The starting design was a nanobody of 116 residues that lay against a cytidine deaminase from Xanthomonadales, engaging it with framework residues as well as its CDR loops. Every structure and outcome described here came from computation, and no affinity was measured.

Target sequence: MPFHPDDDRLIELAQSALQHSHAPYSGFHVGAALLSASGQLHSGCNVESAAYPLTSCAERAAVTAAVRAEGSSLRIVRAVVLARSDGQDRAASPCGGCRQLLWEFGHALQVVFRGADGELQCLPIDALLPAAFGLPR

Starting nanobody sequence: EVQLVESGGGLVQAGGSLRLSCAASGSISSIYEMGWYRQAPGKQRVVVASIANDGTTYYSNSVKGRFTISRDNAKNTVYLQMNSLKPEDTAVYYCWLVDIDYDYYWGQGTQVTVSS

Residues are numbered sequentially along each chain, not by an antibody scheme. The binder's framework residues Y37, R45, V47 and W106 gathered around target residues A37 to Q40, with hydrogen bonds to the target backbone. Target R75 formed a salt bridge with binder E33 and packed against binder Y58 and W96. In CDR3, V98, Y102 and Y104 covered a surface that included target V77, A108 and P124, while Y32 of CDR1 rested on target H107 and A108.

The first step combined Y58V in CDR2 with Y104R in CDR3. With both adopted, the binder was predicted to bind far more loosely. Y58 had leaned on target R75, while Y104 had hydrogen-bonded to target H4 and D6 and packed against H4, L35, V77 and R78. The variant had no reliable pose. An arginine near target R78 could have been repelled, but the shorter valine may also have contributed. The starting design remained the running best.

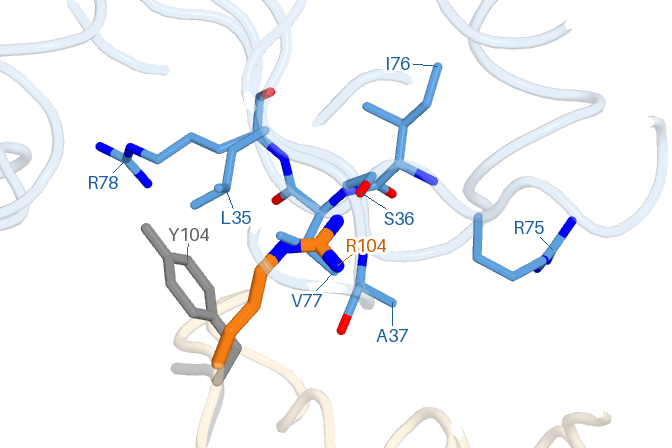
Y104R overlaid on the earlier pose near target L35, V77 and R78, with the old side chain gray, the new one orange and target residues blue. In every panel, a dashed line is a polar contact in that particular model; the discussion ignores those that don't recur across predictions.

The next step placed isoleucine at both positions, Y58I and Y104I. The variant outperformed the running best in the prediction, and both replacements were carried forward. I58 kept the contact with target R75 and added S73. I104 packed on target H4 and V77 but gave up the tyrosine's hydrogen bonds, and binder V47 lost touch with target A37. Compact hydrophobic side chains may have fitted well enough to offset these losses, although neither replacement could be credited alone.

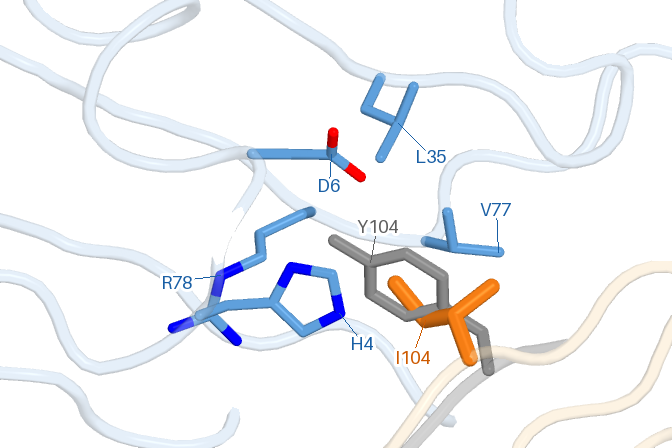
Y104I among target H4, D6, L35, V77 and R78.

Y32K in CDR1 and I100S in CDR3 followed together. Their computed standing was above the running best, and both were kept. K32 packed on target A108, as the tyrosine had, and position 100 had no lasting target contact before or after. Binder Y102 gained a contact with target L109. Serine may have suited a position outside the interface, and lysine the neighborhood of target D126, but the effects were not separated.

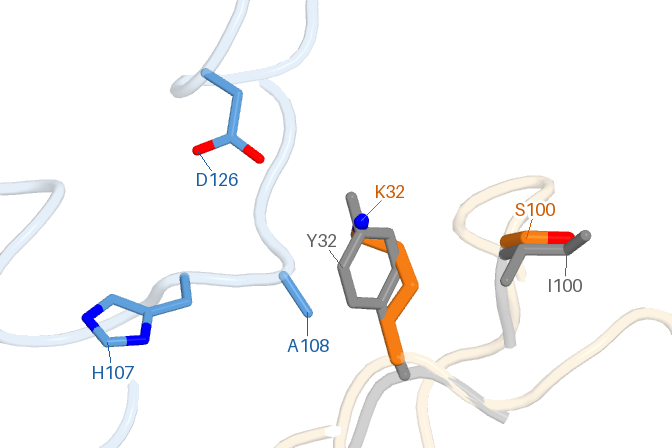
Y32K and I100S, shown with target H107, A108 and D126.

Under E33Q in CDR1 and S50R in CDR2, the modelled interface became much weaker. E33 had supplied the negative partner for target R75, which S50 only grazed. The replacements removed that charge and put a positive one nearby, and no dependable pose emerged. Either could have disturbed the arginine's surroundings, and neither was kept.

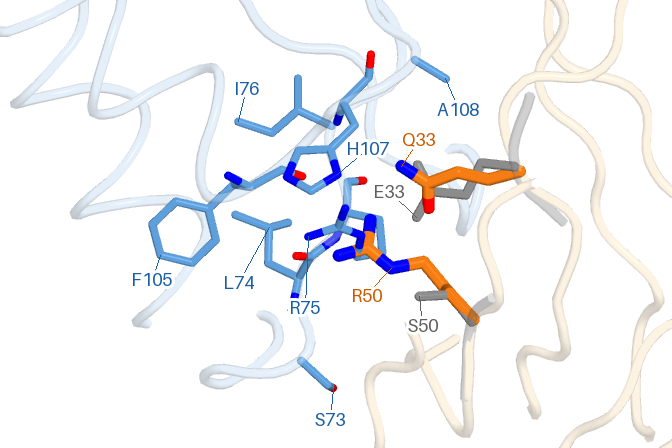
E33Q and S50R superimposed on the earlier pose around target S73, R75 and H107.

E33D alone was predicted to make the binder far less potent than the running best, and was discarded. Aspartate retained the charge that had paired with target R75, yet the complex could not be modelled with confidence. Since aspartate is one methylene shorter than glutamate, the salt bridge probably depended on reach as well as charge.

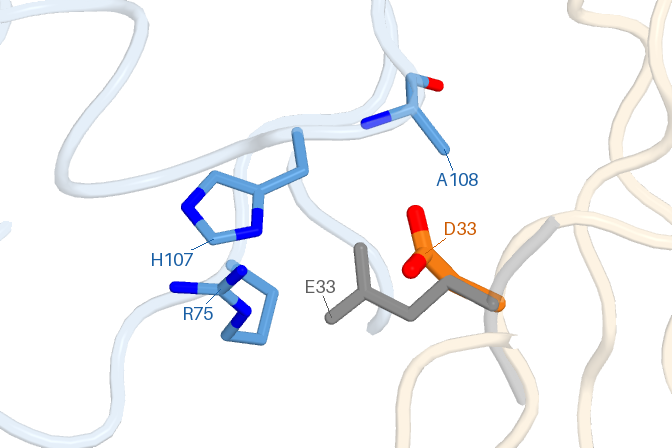
E33D set on the earlier pose beside target R75, H107 and A108.

With W96E at the base of CDR3, the binder was expected to hold the target far more loosely. The tryptophan had packed against target A37 and R75, and the variant found no convincing placement. Glutamate might in principle pair with an arginine, but it offers little of the broad, flat surface that this site apparently needed. W96 stayed.

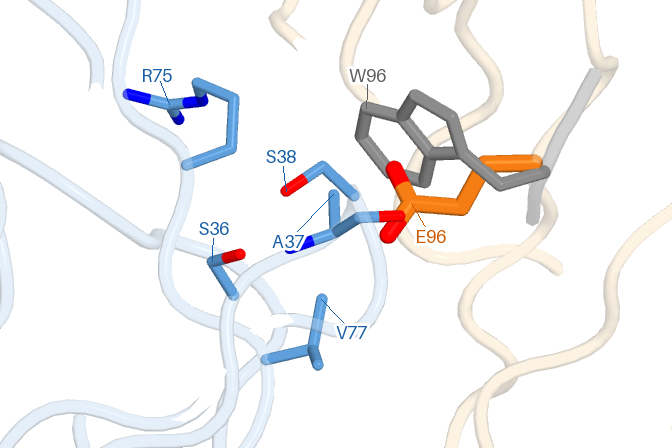
W96E overlaid on the earlier pose near target A37, S38, R75 and V77.

The following step assessed E33T, which fell far short of the running best in the prediction. Threonine has neither the charge nor the length with which glutamate had engaged target R75, and the pose became uncertain. The result agreed with the reading of E33D, and glutamate was retained.

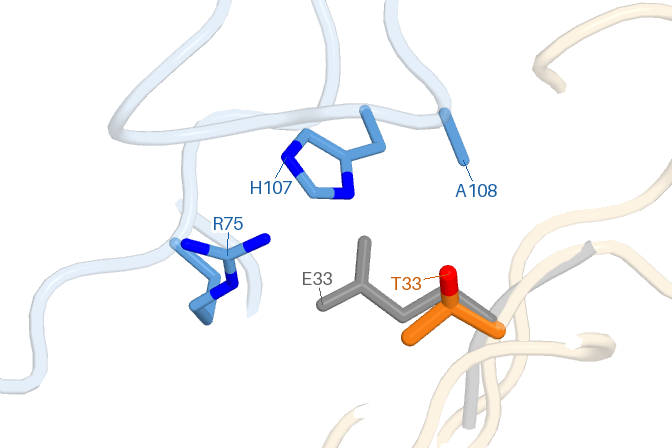
E33T placed on the earlier pose with target R75, H107 and A108.

For S50Y, the computed standing was far below the running best. The small serine had sat at the edge of target R75, and no trustworthy pose was obtained with tyrosine. An aromatic ring can stack on arginine, but here it probably crowded a space already bordered by other binder side chains. The replacement was dropped.

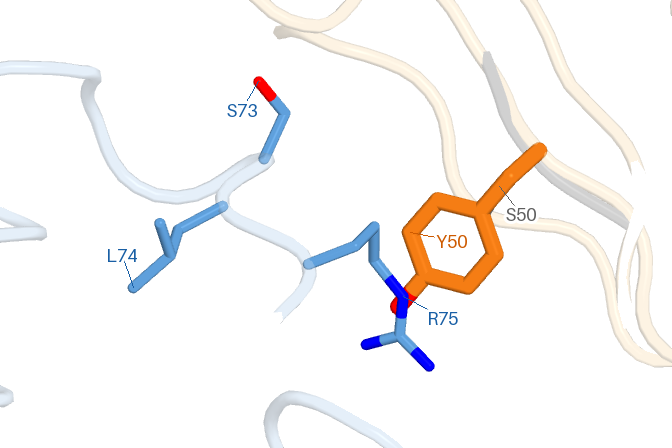
S50Y superimposed on the earlier pose next to target S73, L74 and R75.

Under I104L, the predicted interface weakened sharply, so isoleucine stayed. In the running best, I104 lay against target H4, V77 and R78, whereas the leucine variant had no reliable pose. The two residues are isomers that branch at different carbons. Shape or backbone preference may therefore have mattered, though the contacts did not explain so large an effect.

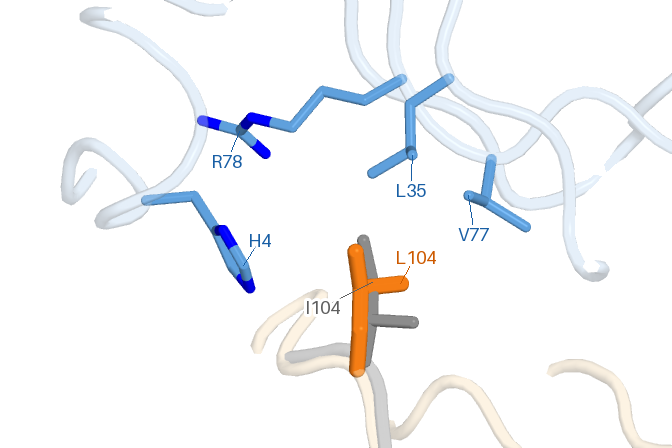
I104L with target H4, L35, V77 and R78.

S50N was predicted to leave the binder much less potent, and was set aside. Asparagine is polar like serine and only modestly larger, yet it too gave no dependable pose. Taken with S50Y, this suggested that serine's light contact with target R75 concealed a tight limit on space.

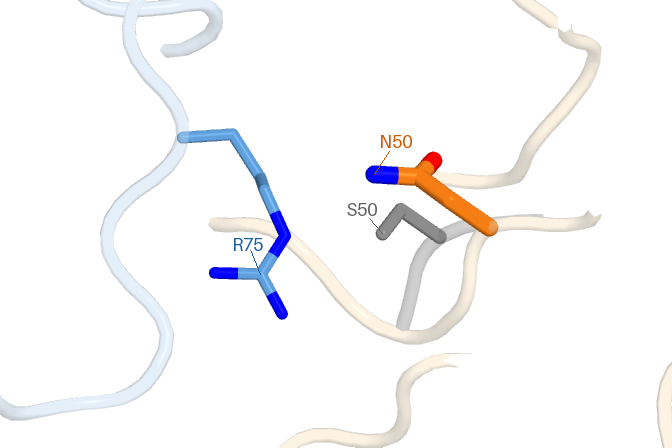
S50N beside target R75.

Once Y102T was introduced into CDR3, the binder was modelled as binding far more loosely. The tyrosine had spanned target A108, L109, Q110 and P124, and the threonine variant could not be placed with confidence. Threonine retains a hydroxyl but probably could not reach across that patch. Y102 was kept.

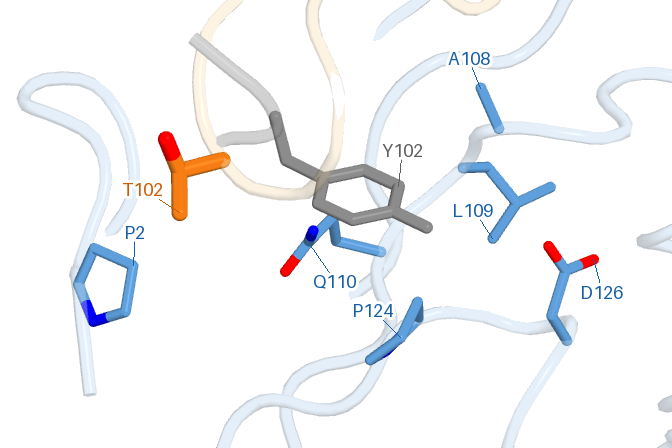
Y102T near target A108, L109, Q110 and P124.

Another step paired E33M with I58Y, which restored the original tyrosine. The variant was computed to underperform the running best by a wide margin, and neither replacement was kept. E33 had formed the salt bridge to target R75, and I58 had packed on S73 and R75; afterward the pose was uncertain. Tyrosine had been accommodated in the starting design, so suspicion fell mainly on methionine, which has length but no charge.

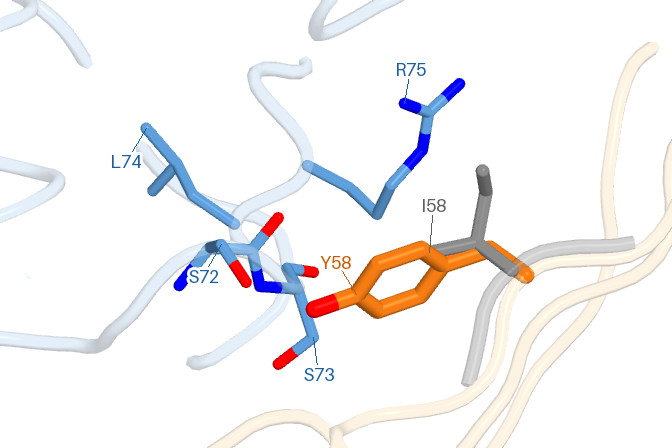
I58Y overlaid on the earlier pose alongside target S72, S73, L74 and R75.

E33S together with Y59W in CDR2 stood far below the running best in the prediction, and the pair was dropped. Serine could not reproduce the salt bridge to target R75, while Y59 had only brushed target S73. No convincing pose remained. The other results at position 33 made the loss of glutamate a sufficient explanation, leaving the effect of tryptophan unknown.

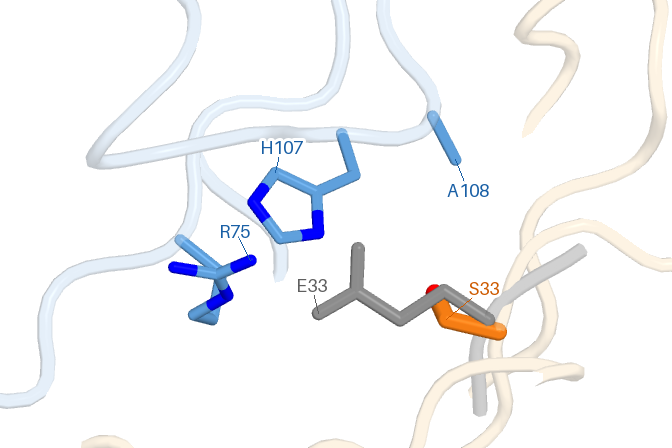
E33S set on the earlier pose near target R75, H107 and A108.

Under N53D in CDR2, the predicted interface became stronger, and this variant became the running best. Neither asparagine nor aspartate made a persistent contact with the target, so the contacts did not account for the gain. An effect on loop conformation or on longer-range electrostatics was possible.

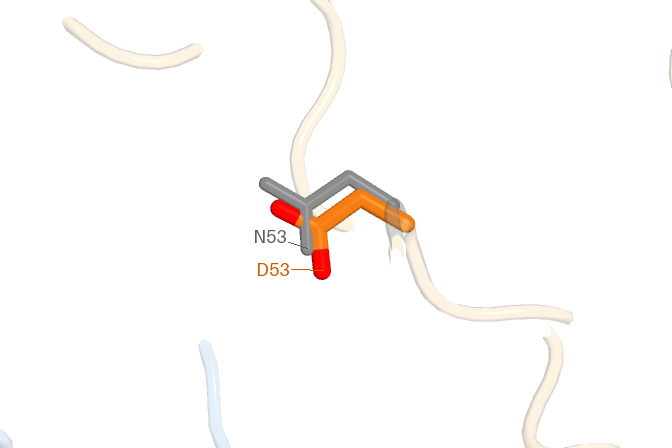
N53D, with no target residue close enough to be drawn.

Y102F was predicted to render the binder far less potent than the running best, and was not adopted. The phenylalanine still packed on target A108, Q110 and P124, but lost L109 and picked up M1. No hydrogen bond had been assigned to the tyrosine's hydroxyl. It may have helped position the ring or suited the polar surroundings, but the modest shift in contacts did not fully explain the decline.

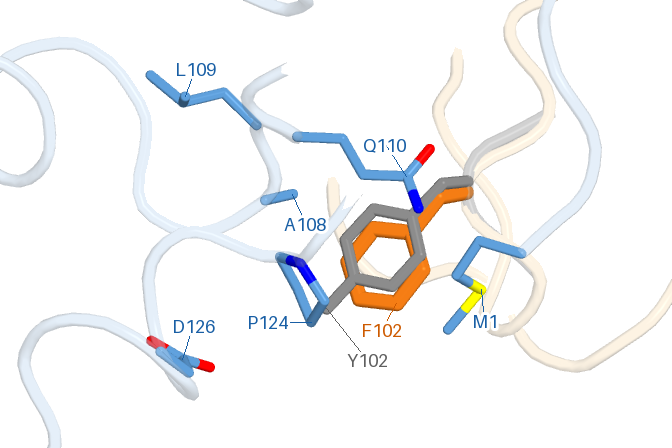
Y102F among target M1, A108, L109, Q110 and P124.

With I58M and W96E together, the binder was expected to bind much more loosely, and both were discarded. Each original residue had packed on target R75, with I58 also touching S73 and W96 touching A37. The variant had no trustworthy pose. Since W96E alone had already caused a similar loss, little could be learned about methionine at position 58.

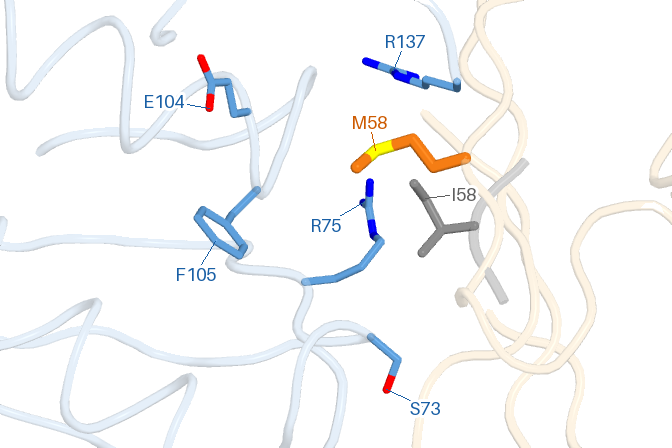
I58M shown with target S73 and R75.

Y102V and I104F were assessed together in CDR3, and fell far behind the running best in the prediction. Valine removed the ring that covered target A108 to Q110 and P124, while phenylalanine added bulk where isoleucine had met H4 and V77. No reliable pose resulted, and neither was kept. The earlier replacements at 102 made valine a likely cause, although both could have contributed.

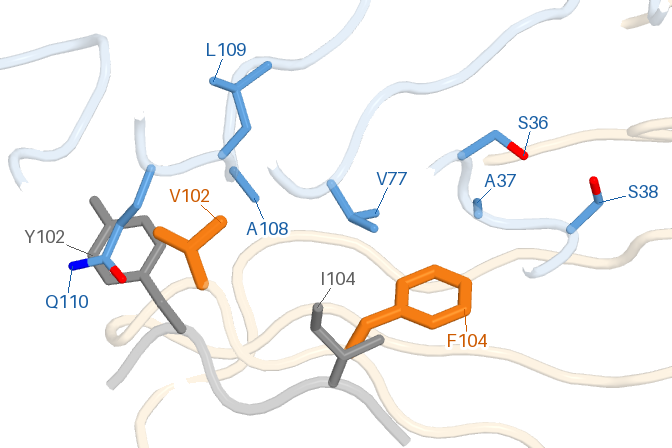
Y102V and I104F superimposed on the earlier pose near target V77, A108, L109 and Q110.

The best design overall carried Y32K, N53D, Y58I, I100S and Y104I. It was predicted to bind far better than the starting design, with a confidently modelled interface in which binder K32 also formed a salt bridge with target D126 and binder S50 packed on target R75.

Final nanobody sequence: EVQLVESGGGLVQAGGSLRLSCAASGSISSIKEMGWYRQAPGKQRVVVASIADDGTTIYSNSVKGRFTISRDNAKNTVYLQMNSLKPEDTAVYYCWLVDSDYDIYWGQGTQVTVSS

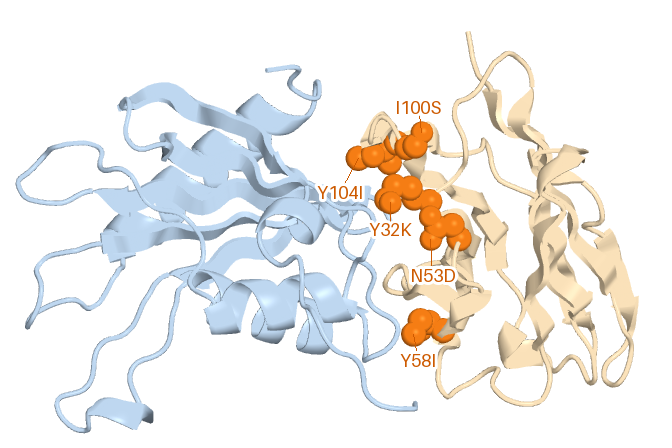
The final complex, with the target pale blue, the binder pale orange and the side chains that differ from the start as orange spheres.

The predictions favored a binder built closely around target R75: glutamate at 33 for charge and reach, tryptophan at 96 for broad packing, and a small serine at 50. Along the neighboring surface they favored tyrosine at 102, over target A108 to Q110 and P124, and isoleucine at 104, against H4 and V77. Isoleucine at 58, lysine at 32 and serine at 100 were each gained as part of a pair, while aspartate at 53 helped without a steady contact. Binder Y37, R45, V47, V98 and W106 also carried the interface but were never varied. The changes to avoid were shortening or neutralizing E33, enlarging S50, and trading the ring of W96 for an acid. Even the conservative replacements Y102F and I104L brought large predicted losses.